Student: The site is a helical surface where acidic and basic side chains lie among exposed leucines, valines and a tyrosine. How can a nanobody cover the greasy parts without stranding a charge?

Tutor: That is the problem posed by this TipAS antibiotic-recognition domain-containing protein from Clostridium. All the structures and binding effects we discuss are predicted, and none are measured.

Student: Here is the target: MKGDEVFTLFDKLYIEAYKKEHGKEVEKIYKNNIYKEIYKNVSKYTKQDWQNLKERLNYIYEDMIVLMDRDPGSVSVQALVEELRKYYSDSFYKCDLIMFRALGRLYIEDKSFREKINHKKDGLAEFLSEAIEIYCDIHENRL

And the starting nanobody: QVQLQESGGGLVQPGGSLRLSCAASGTDLSINAVGWYRQAPGKERELVASIISGDVTIYAESVEGRFTISRDNVKNTLYLQMNSLKPEDTAMYYCRDNSRVSWGQGTQVTVSS

This is the structural model for those sequences.
Amino acid sequence: MKGDEVFTLFDKLYIEAYKKEHGKEVEKIYKNNIYKEIYKNVSKYTKQDWQNLKERLNYIYEDMIVLMDRDPGSVSVQALVEELRKYYSDSFYKCDLIMFRALGRLYIEDKSFREKINHKKDGLAEFLSEAIEIYCDIHENRL
Amino acid sequence: QVQLQESGGGLVQPGGSLRLSCAASGTDLSINAVGWYRQAPGKERELVASIISGDVTIYAESVEGRFTISRDNVKNTLYLQMNSLKPEDTAMYYCRDNSRVSWGQGTQVTVSS
């Protein structure tokens, strides 16, 4: 994964998160601030850092594959979903619930992304999407 | 350089116990997601147990209630306490630092009467 791929992912997430929004000027300012945060983080990464980031994500997916036969709302699955959210927040940009829910929907609504994920294990994209929706529902109800 | 060294495997009878250790250098196991995996001959490597966000532990269904994962942050060491061992637990056991690209070389556990 390279810096350009992160910006491409963020563009897709932003579109998914705000596809029904009306106030475009406020949204442009918000998008630019997140872009600046992503740039600050990724501009410091070495080739080894990018390798480590790629493999950390792959390990999260491998563990999720092990848990795919469980309830997507179970404690173990939801803890791993939290690990996925922390991966993005630690590495690239503040992954709030709006952006994280968009990620979950992107797994199934973007053909290229869905095919890449399901290549690892059939049904993984659908499982992740459901688990992330549950995660976001739980945490939004606490607000 | 991350190095992981497993130890504590061996031959035991069914119903026996073993404690596996994984000593780490070049990484901090206290802040990373970490886990034990195993591979039996002719099978794919599988999750046994892991420690992730909020110190939540995950166990494979086949070992839940019998195995306990823990870590000693002072010694930077990951443990797997294995009780009530069964022949189907026979495998090479590996520790992994899930935040780094690192596997150990493994320690063999053989459960045989």

With each chain numbered sequentially, where do they meet?

Tutor: The binder's CDR2 lies against target L67, A79 and L80 and hydrogen-bonds to R70, E83 and K86. CDR3 reaches target E55, Y59 and D63, and the framework meets D63 and V66. Mutations are always in the binder, and each variant is compared with the parent sequence, the best so far.

Student: What do S53D and N98F do together?

Tutor: They are predicted to weaken binding, leaving no reliable pose. In CDR2, S53 hydrogen-bonds to target E83 and K86, and aspartate may repel E83. In CDR3, N98 only grazes target R56. Their effects can't be separated here.

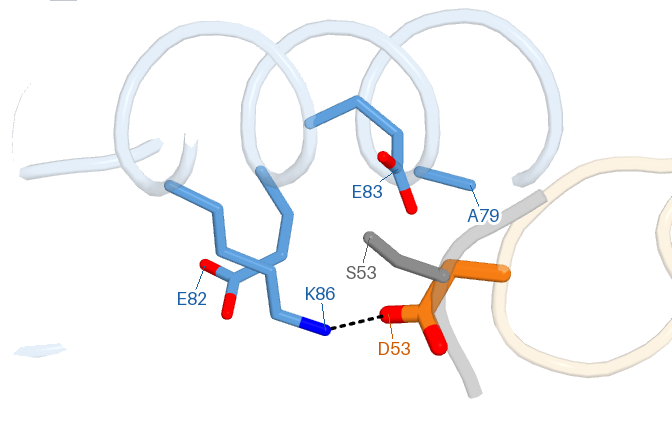
S53D near target E83 and K86, with the old side chain gray, the new one orange and target residues blue. The close-ups each come from a single predicted structure, whose polar contacts are dashed; only those that persist from model to model count as bonds in the text.

Student: And D55G with R96K?

Tutor: This pair is predicted to strengthen binding greatly and becomes the parent sequence. CDR2 position 55 has no lasting target contact before or after. In CDR3, R96 rests against target Y59 and pairs with D63, whereas lysine pairs with E55. The pose shifts, adding packing of binder S53 against target E83 and binder V101 against target N52. Glycine might relax the loop or remove an unhelpful charge, but neither mutation is isolated.

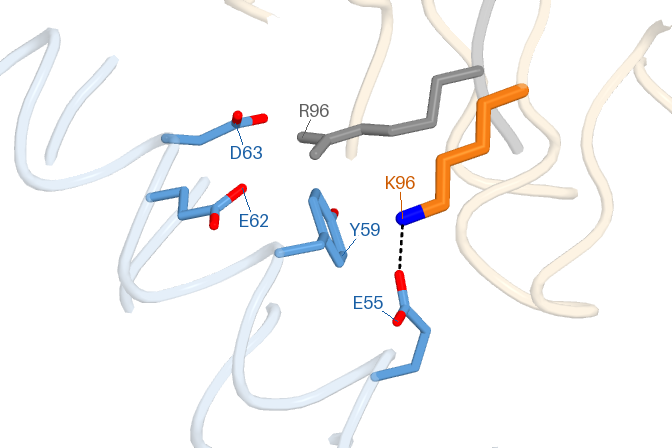
R96K with target E55, Y59, E62 and D63.

Student: How about I52F and S53K?

Tutor: Binding is predicted to weaken sharply, and the placement becomes uncertain. Binder I52 sits against target A79 and L80, where a ring may be too bulky. Lysine could complement target E83, but it removes the serine hydroxyl.

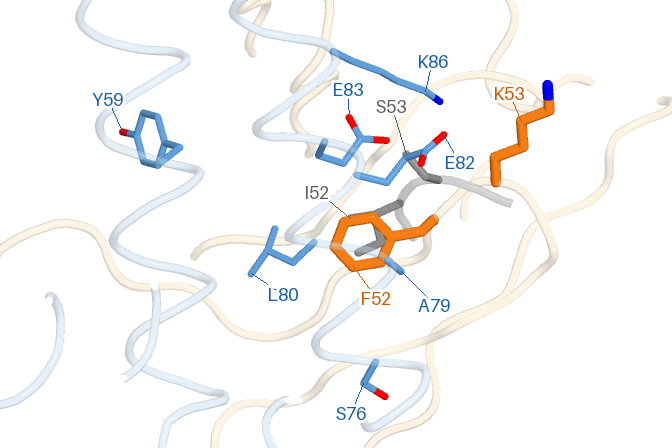
I52F and S53K near target A79, L80 and E83.

Student: What about A33E and V56E?

Tutor: They are predicted to weaken binding severely, with no dependable pose. A33, in CDR1, lies just within reach of target Y59 and E83, while V56, in CDR2, covers target V75 and A79. One glutamate would approach an acid and the other a nonpolar patch, so either could be costly.

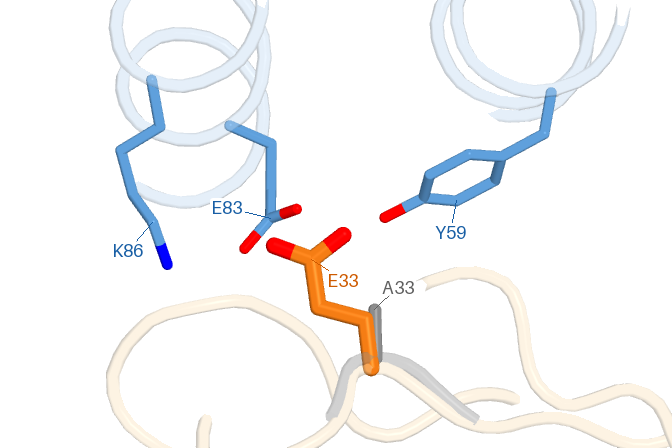
A33E laid onto the parent's pose, near target Y59, E83 and K86.

Student: What does S53D do alone?

Tutor: By itself it is predicted to weaken binding greatly, leaving the pose unresolved. Serine bonds to target E83 through both backbone and side chain. Aspartate probably replaces a hydrogen-bond donor with a repelling charge.

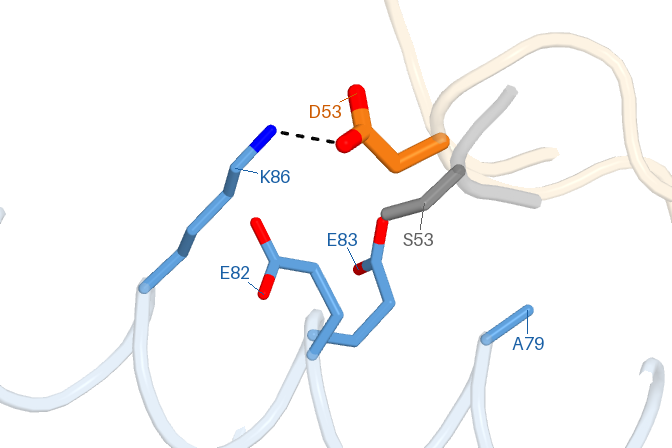
S53D beside target E82, E83 and K86.

Student: And A33N with S53R?

Tutor: A large weakening of binding is predicted, without a trustworthy pose. Both residues grow beside target E83. Arginine offers the opposite charge, but may not fit where serine bonds at close range. Asparagine could also contribute.

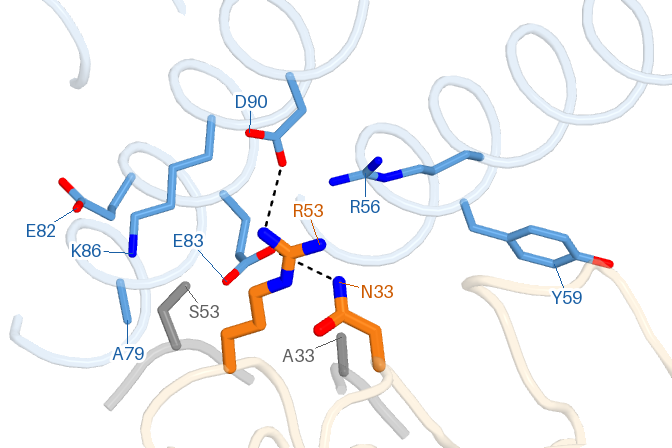
S53R and A33N near target Y59, E83 and K86.

Student: What happens with A33T and I52L?

Tutor: These are predicted to weaken binding markedly, and no clear pose emerges. Threonine adds bulk near target Y59 and E83, while leucine moves the branch point of the side chain facing A79 and L80. Shape may matter at either spot.

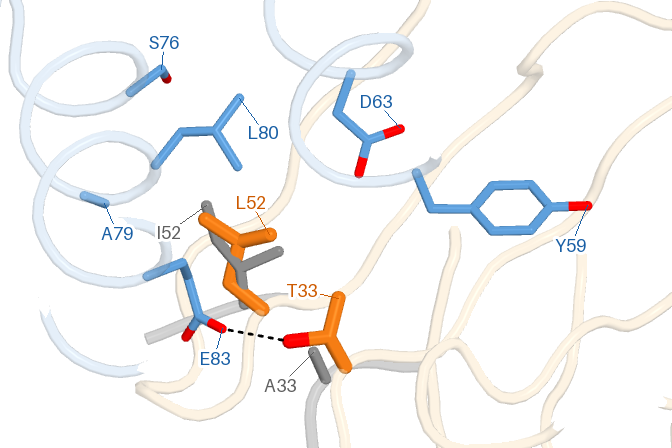
I52L and A33T near target Y59, A79, L80 and E83.

Student: How do T57S and S99G fare?

Tutor: The prediction is much weaker binding and an uncertain pose. T57 in CDR2 only brushes target S76, as S99 in CDR3 does target R56, so the contacts don't explain it. The loops may become too flexible.

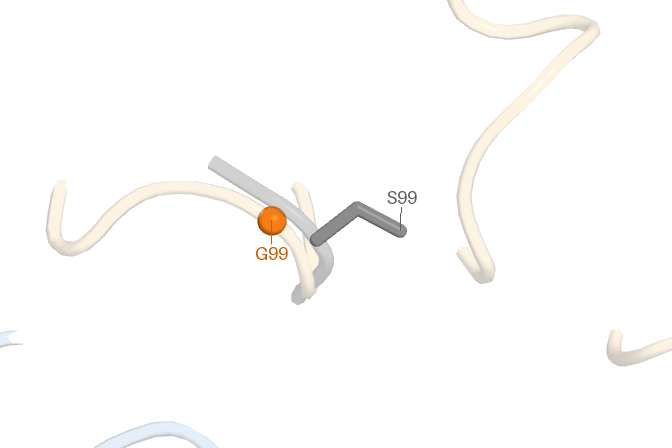
S99G laid onto the parent's pose, with no target residue close enough to draw.

Student: What about I58T?

Tutor: This single CDR2 mutation is predicted to weaken binding greatly, with no settled pose. Isoleucine lies against target L67. Threonine keeps the branching but is shorter and polar, which suggests that this patch needs hydrophobic cover.

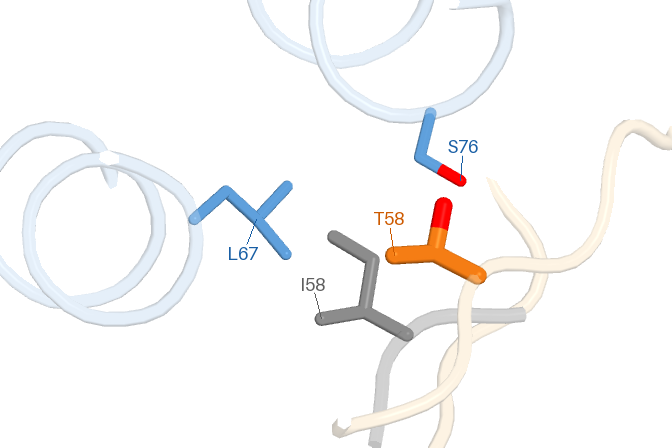
I58T beside target L67 and S76.

Student: And S53I?

Tutor: Binding is predicted to weaken steeply, and the pose is unreliable. Isoleucine's side chain cannot hydrogen-bond to target E83. Acidic, basic and nonpolar replacements have now all fared poorly, so serine's small size and hydroxyl together seem the likeliest requirement.

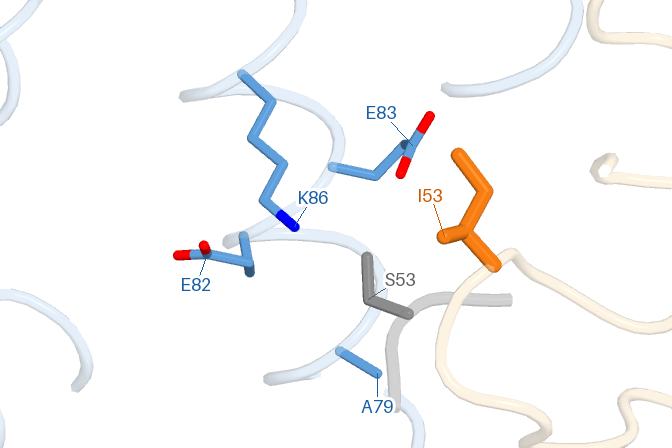
S53I near target A79, E83 and K86.

Student: What comes of N98M with S99R?

Tutor: They are predicted to weaken binding. Methionine keeps the contact N98 now has with target Y59, arginine presses against target R56 where serine hardly reached, and binder V101 gains target Q51. Adjacent positive charges may offset the added contact, or the asparagine may be missed.

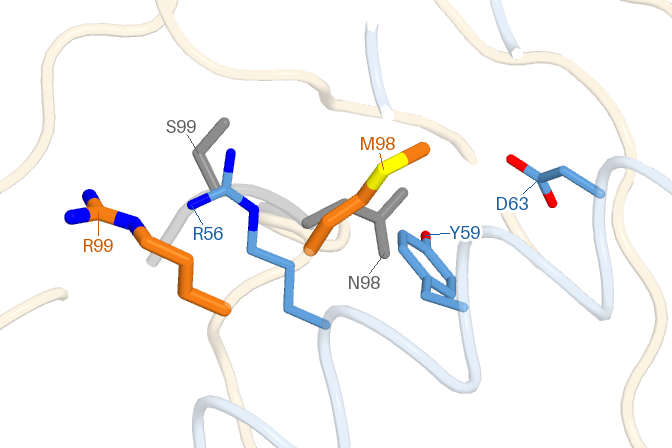
N98M and S99R with target R56, Y59 and D63.

Student: And S53D with Y59D?

Tutor: Much weaker binding is predicted, with no credible pose. The binder's own Y59, in CDR2, bonds to target R70 through its backbone, which aspartate could in principle also do. S53D is already damaging alone, so we learn little about Y59D.

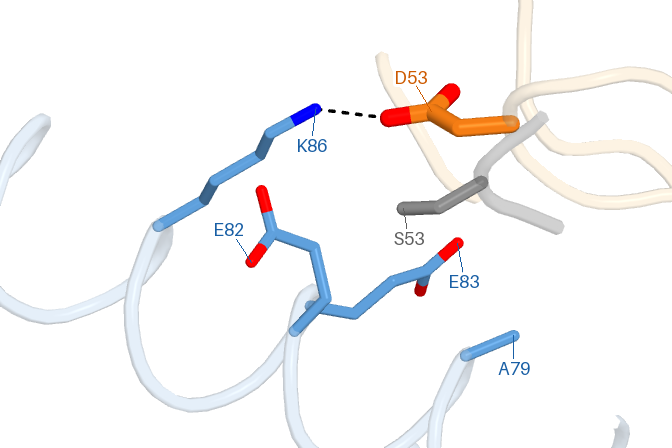
S53D near target E82, E83 and K86.

Student: What does S99I do?

Tutor: It is predicted to strengthen binding and joins the parent sequence. Serine scarcely meets target R56, whereas isoleucine nestles against it. Arginine has a hydrocarbon stem, and isoleucine plausibly covers that without bringing the like charge that S99R does.

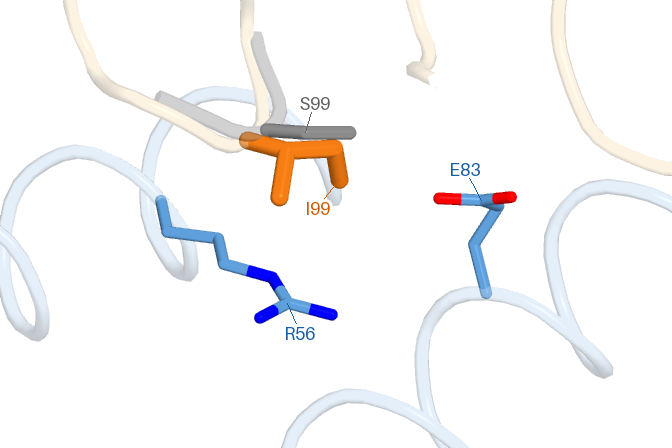
S99I with target R56 and E83.

Student: How about V56R and I58H?

Tutor: Together they are predicted to weaken binding heavily, leaving the placement in doubt. Binder V56 touches target V75, S76 and A79, and I58 touches target L67. Two larger, polar residues probably suit this mostly nonpolar surface poorly.

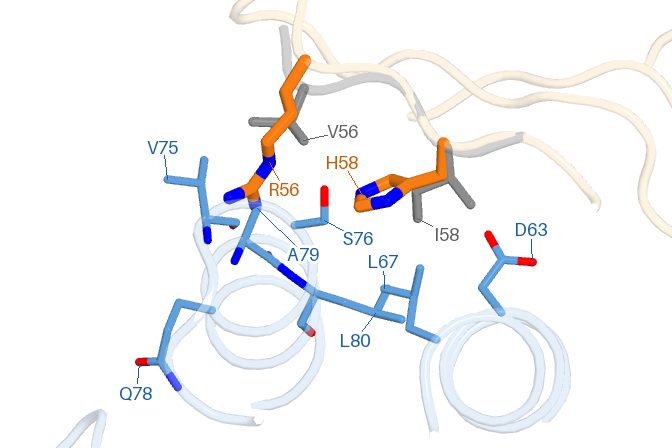
V56R and I58H laid onto the parent's pose, near target L67, V75, S76 and A79.

Student: And I52Q with K96R?

Tutor: This variant is predicted to strengthen binding and becomes the parent sequence. Glutamine keeps target A79 but gives up L80. K96 by now only skims target Y59, while arginine lies against it and forms salt bridges with E62 and D63. Binder Y37 gains a hydrogen bond and packing with target D63. Binder S53 shifts its packing from target E83 to K86, and binder E64 loses its salt bridge to target R70. Arginine's broad charged tip seems well suited to the two acids, though the credit can't be divided.

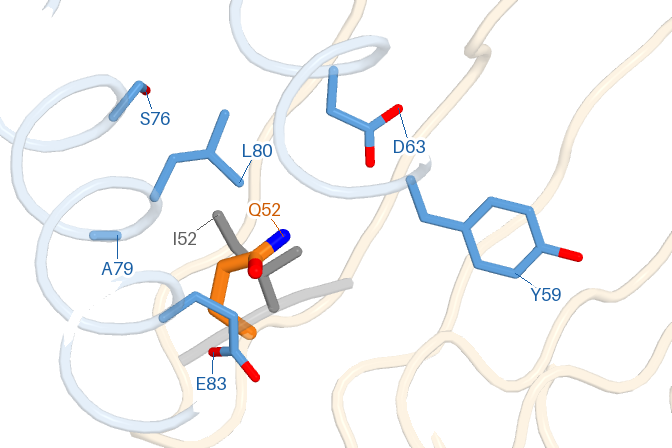
I52Q near target S76, A79, L80 and E83.

Student: What about I58N and R96W?

Tutor: They are predicted to weaken binding drastically, and no firm pose remains. Binder I58 now spans target L67, S76 and L80, which asparagine would cover poorly. Tryptophan might stack on target Y59 but cannot form salt bridges with E62 and D63.

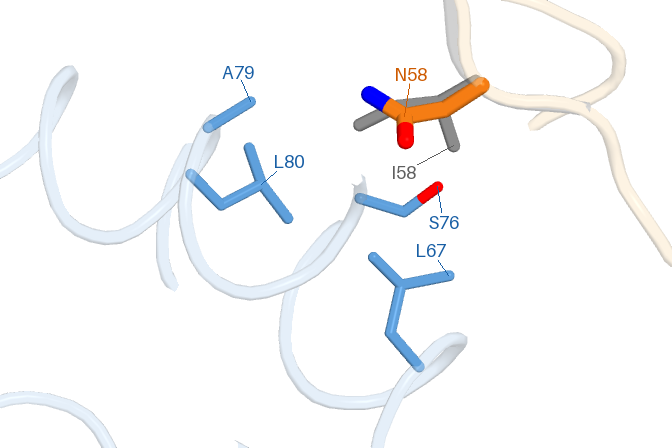
I58N laid onto the parent's pose, near target L67, S76 and L80.

Student: And Y59F with R96N?

Tutor: Predicted binding weakens greatly, with the pose undetermined. Phenylalanine could keep the backbone bond to target R70, while asparagine lacks the charge and reach to pair with target E62 and D63. I suspect R96N, but it isn't isolated.

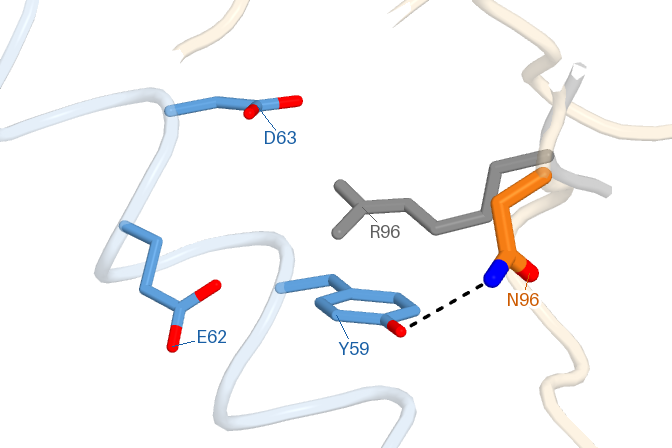
R96N with target Y59, E62 and D63.

Student: What do T57Y and N98Q do?

Tutor: They are predicted to weaken binding substantially. Tyrosine, like threonine, only brushes target S76. Glutamine gives up asparagine's contact with target Y59 for glancing ones with R56, I60, L80 and E83, while binder W103 comes to rest against that tyrosine. The longer side chain may unsettle CDR3, though T57Y could share the blame.

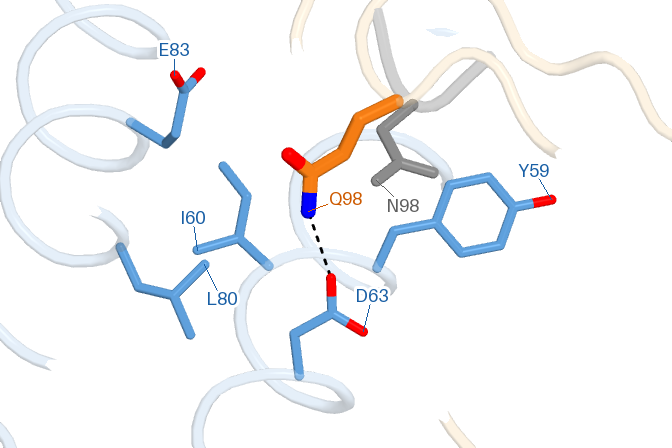
N98Q among target Y59, I60, L80 and E83.

Student: Which design is best overall?

Tutor: The one carrying I52Q, D55G and S99I, with R96 restored. It has a confidently modelled interface and is predicted to bind far more strongly than the start.

Its sequence is: QVQLQESGGGLVQPGGSLRLSCAASGTDLSINAVGWYRQAPGKERELVASIQSGGVTIYAESVEGRFTISRDNVKNTLYLQMNSLKPEDTAMYYCRDNIRVSWGQGTQVTVSS

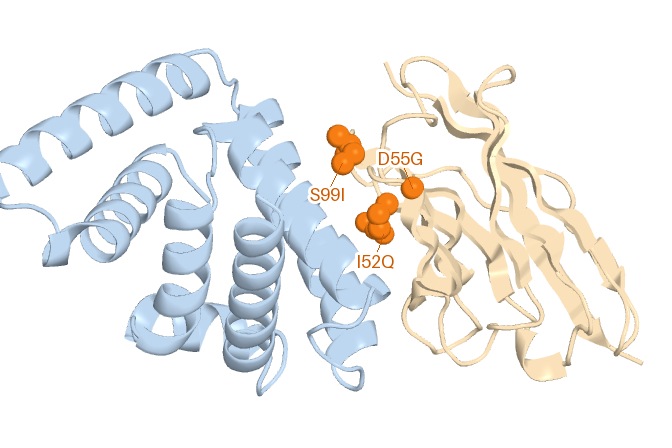
The final complex, with the target pale blue, the binder pale orange and side chains changed from the start as orange spheres.

Student: So what does this target want?

Tutor: The predictions favor a small hydroxyl at binder position 53 for target E83, and hydrophobic residues at 58 and probably 56 for the patch around target L67, V75, A79 and L80. In CDR3, they favor isoleucine at 99 against target R56, with N98 and a positive residue at 96, arginine in the best design, serving target Y59, E62 and D63. Binder Y37, L47, V101, W103 and the Y59 backbone complete the interface, and Q52 and G55 are supported only in combination.

They disfavor replacing S53 or making position 58 polar. Less certainly, since these mutations come in pairs, they argue against enlarging A33, charging V56 or removing the charge at 96.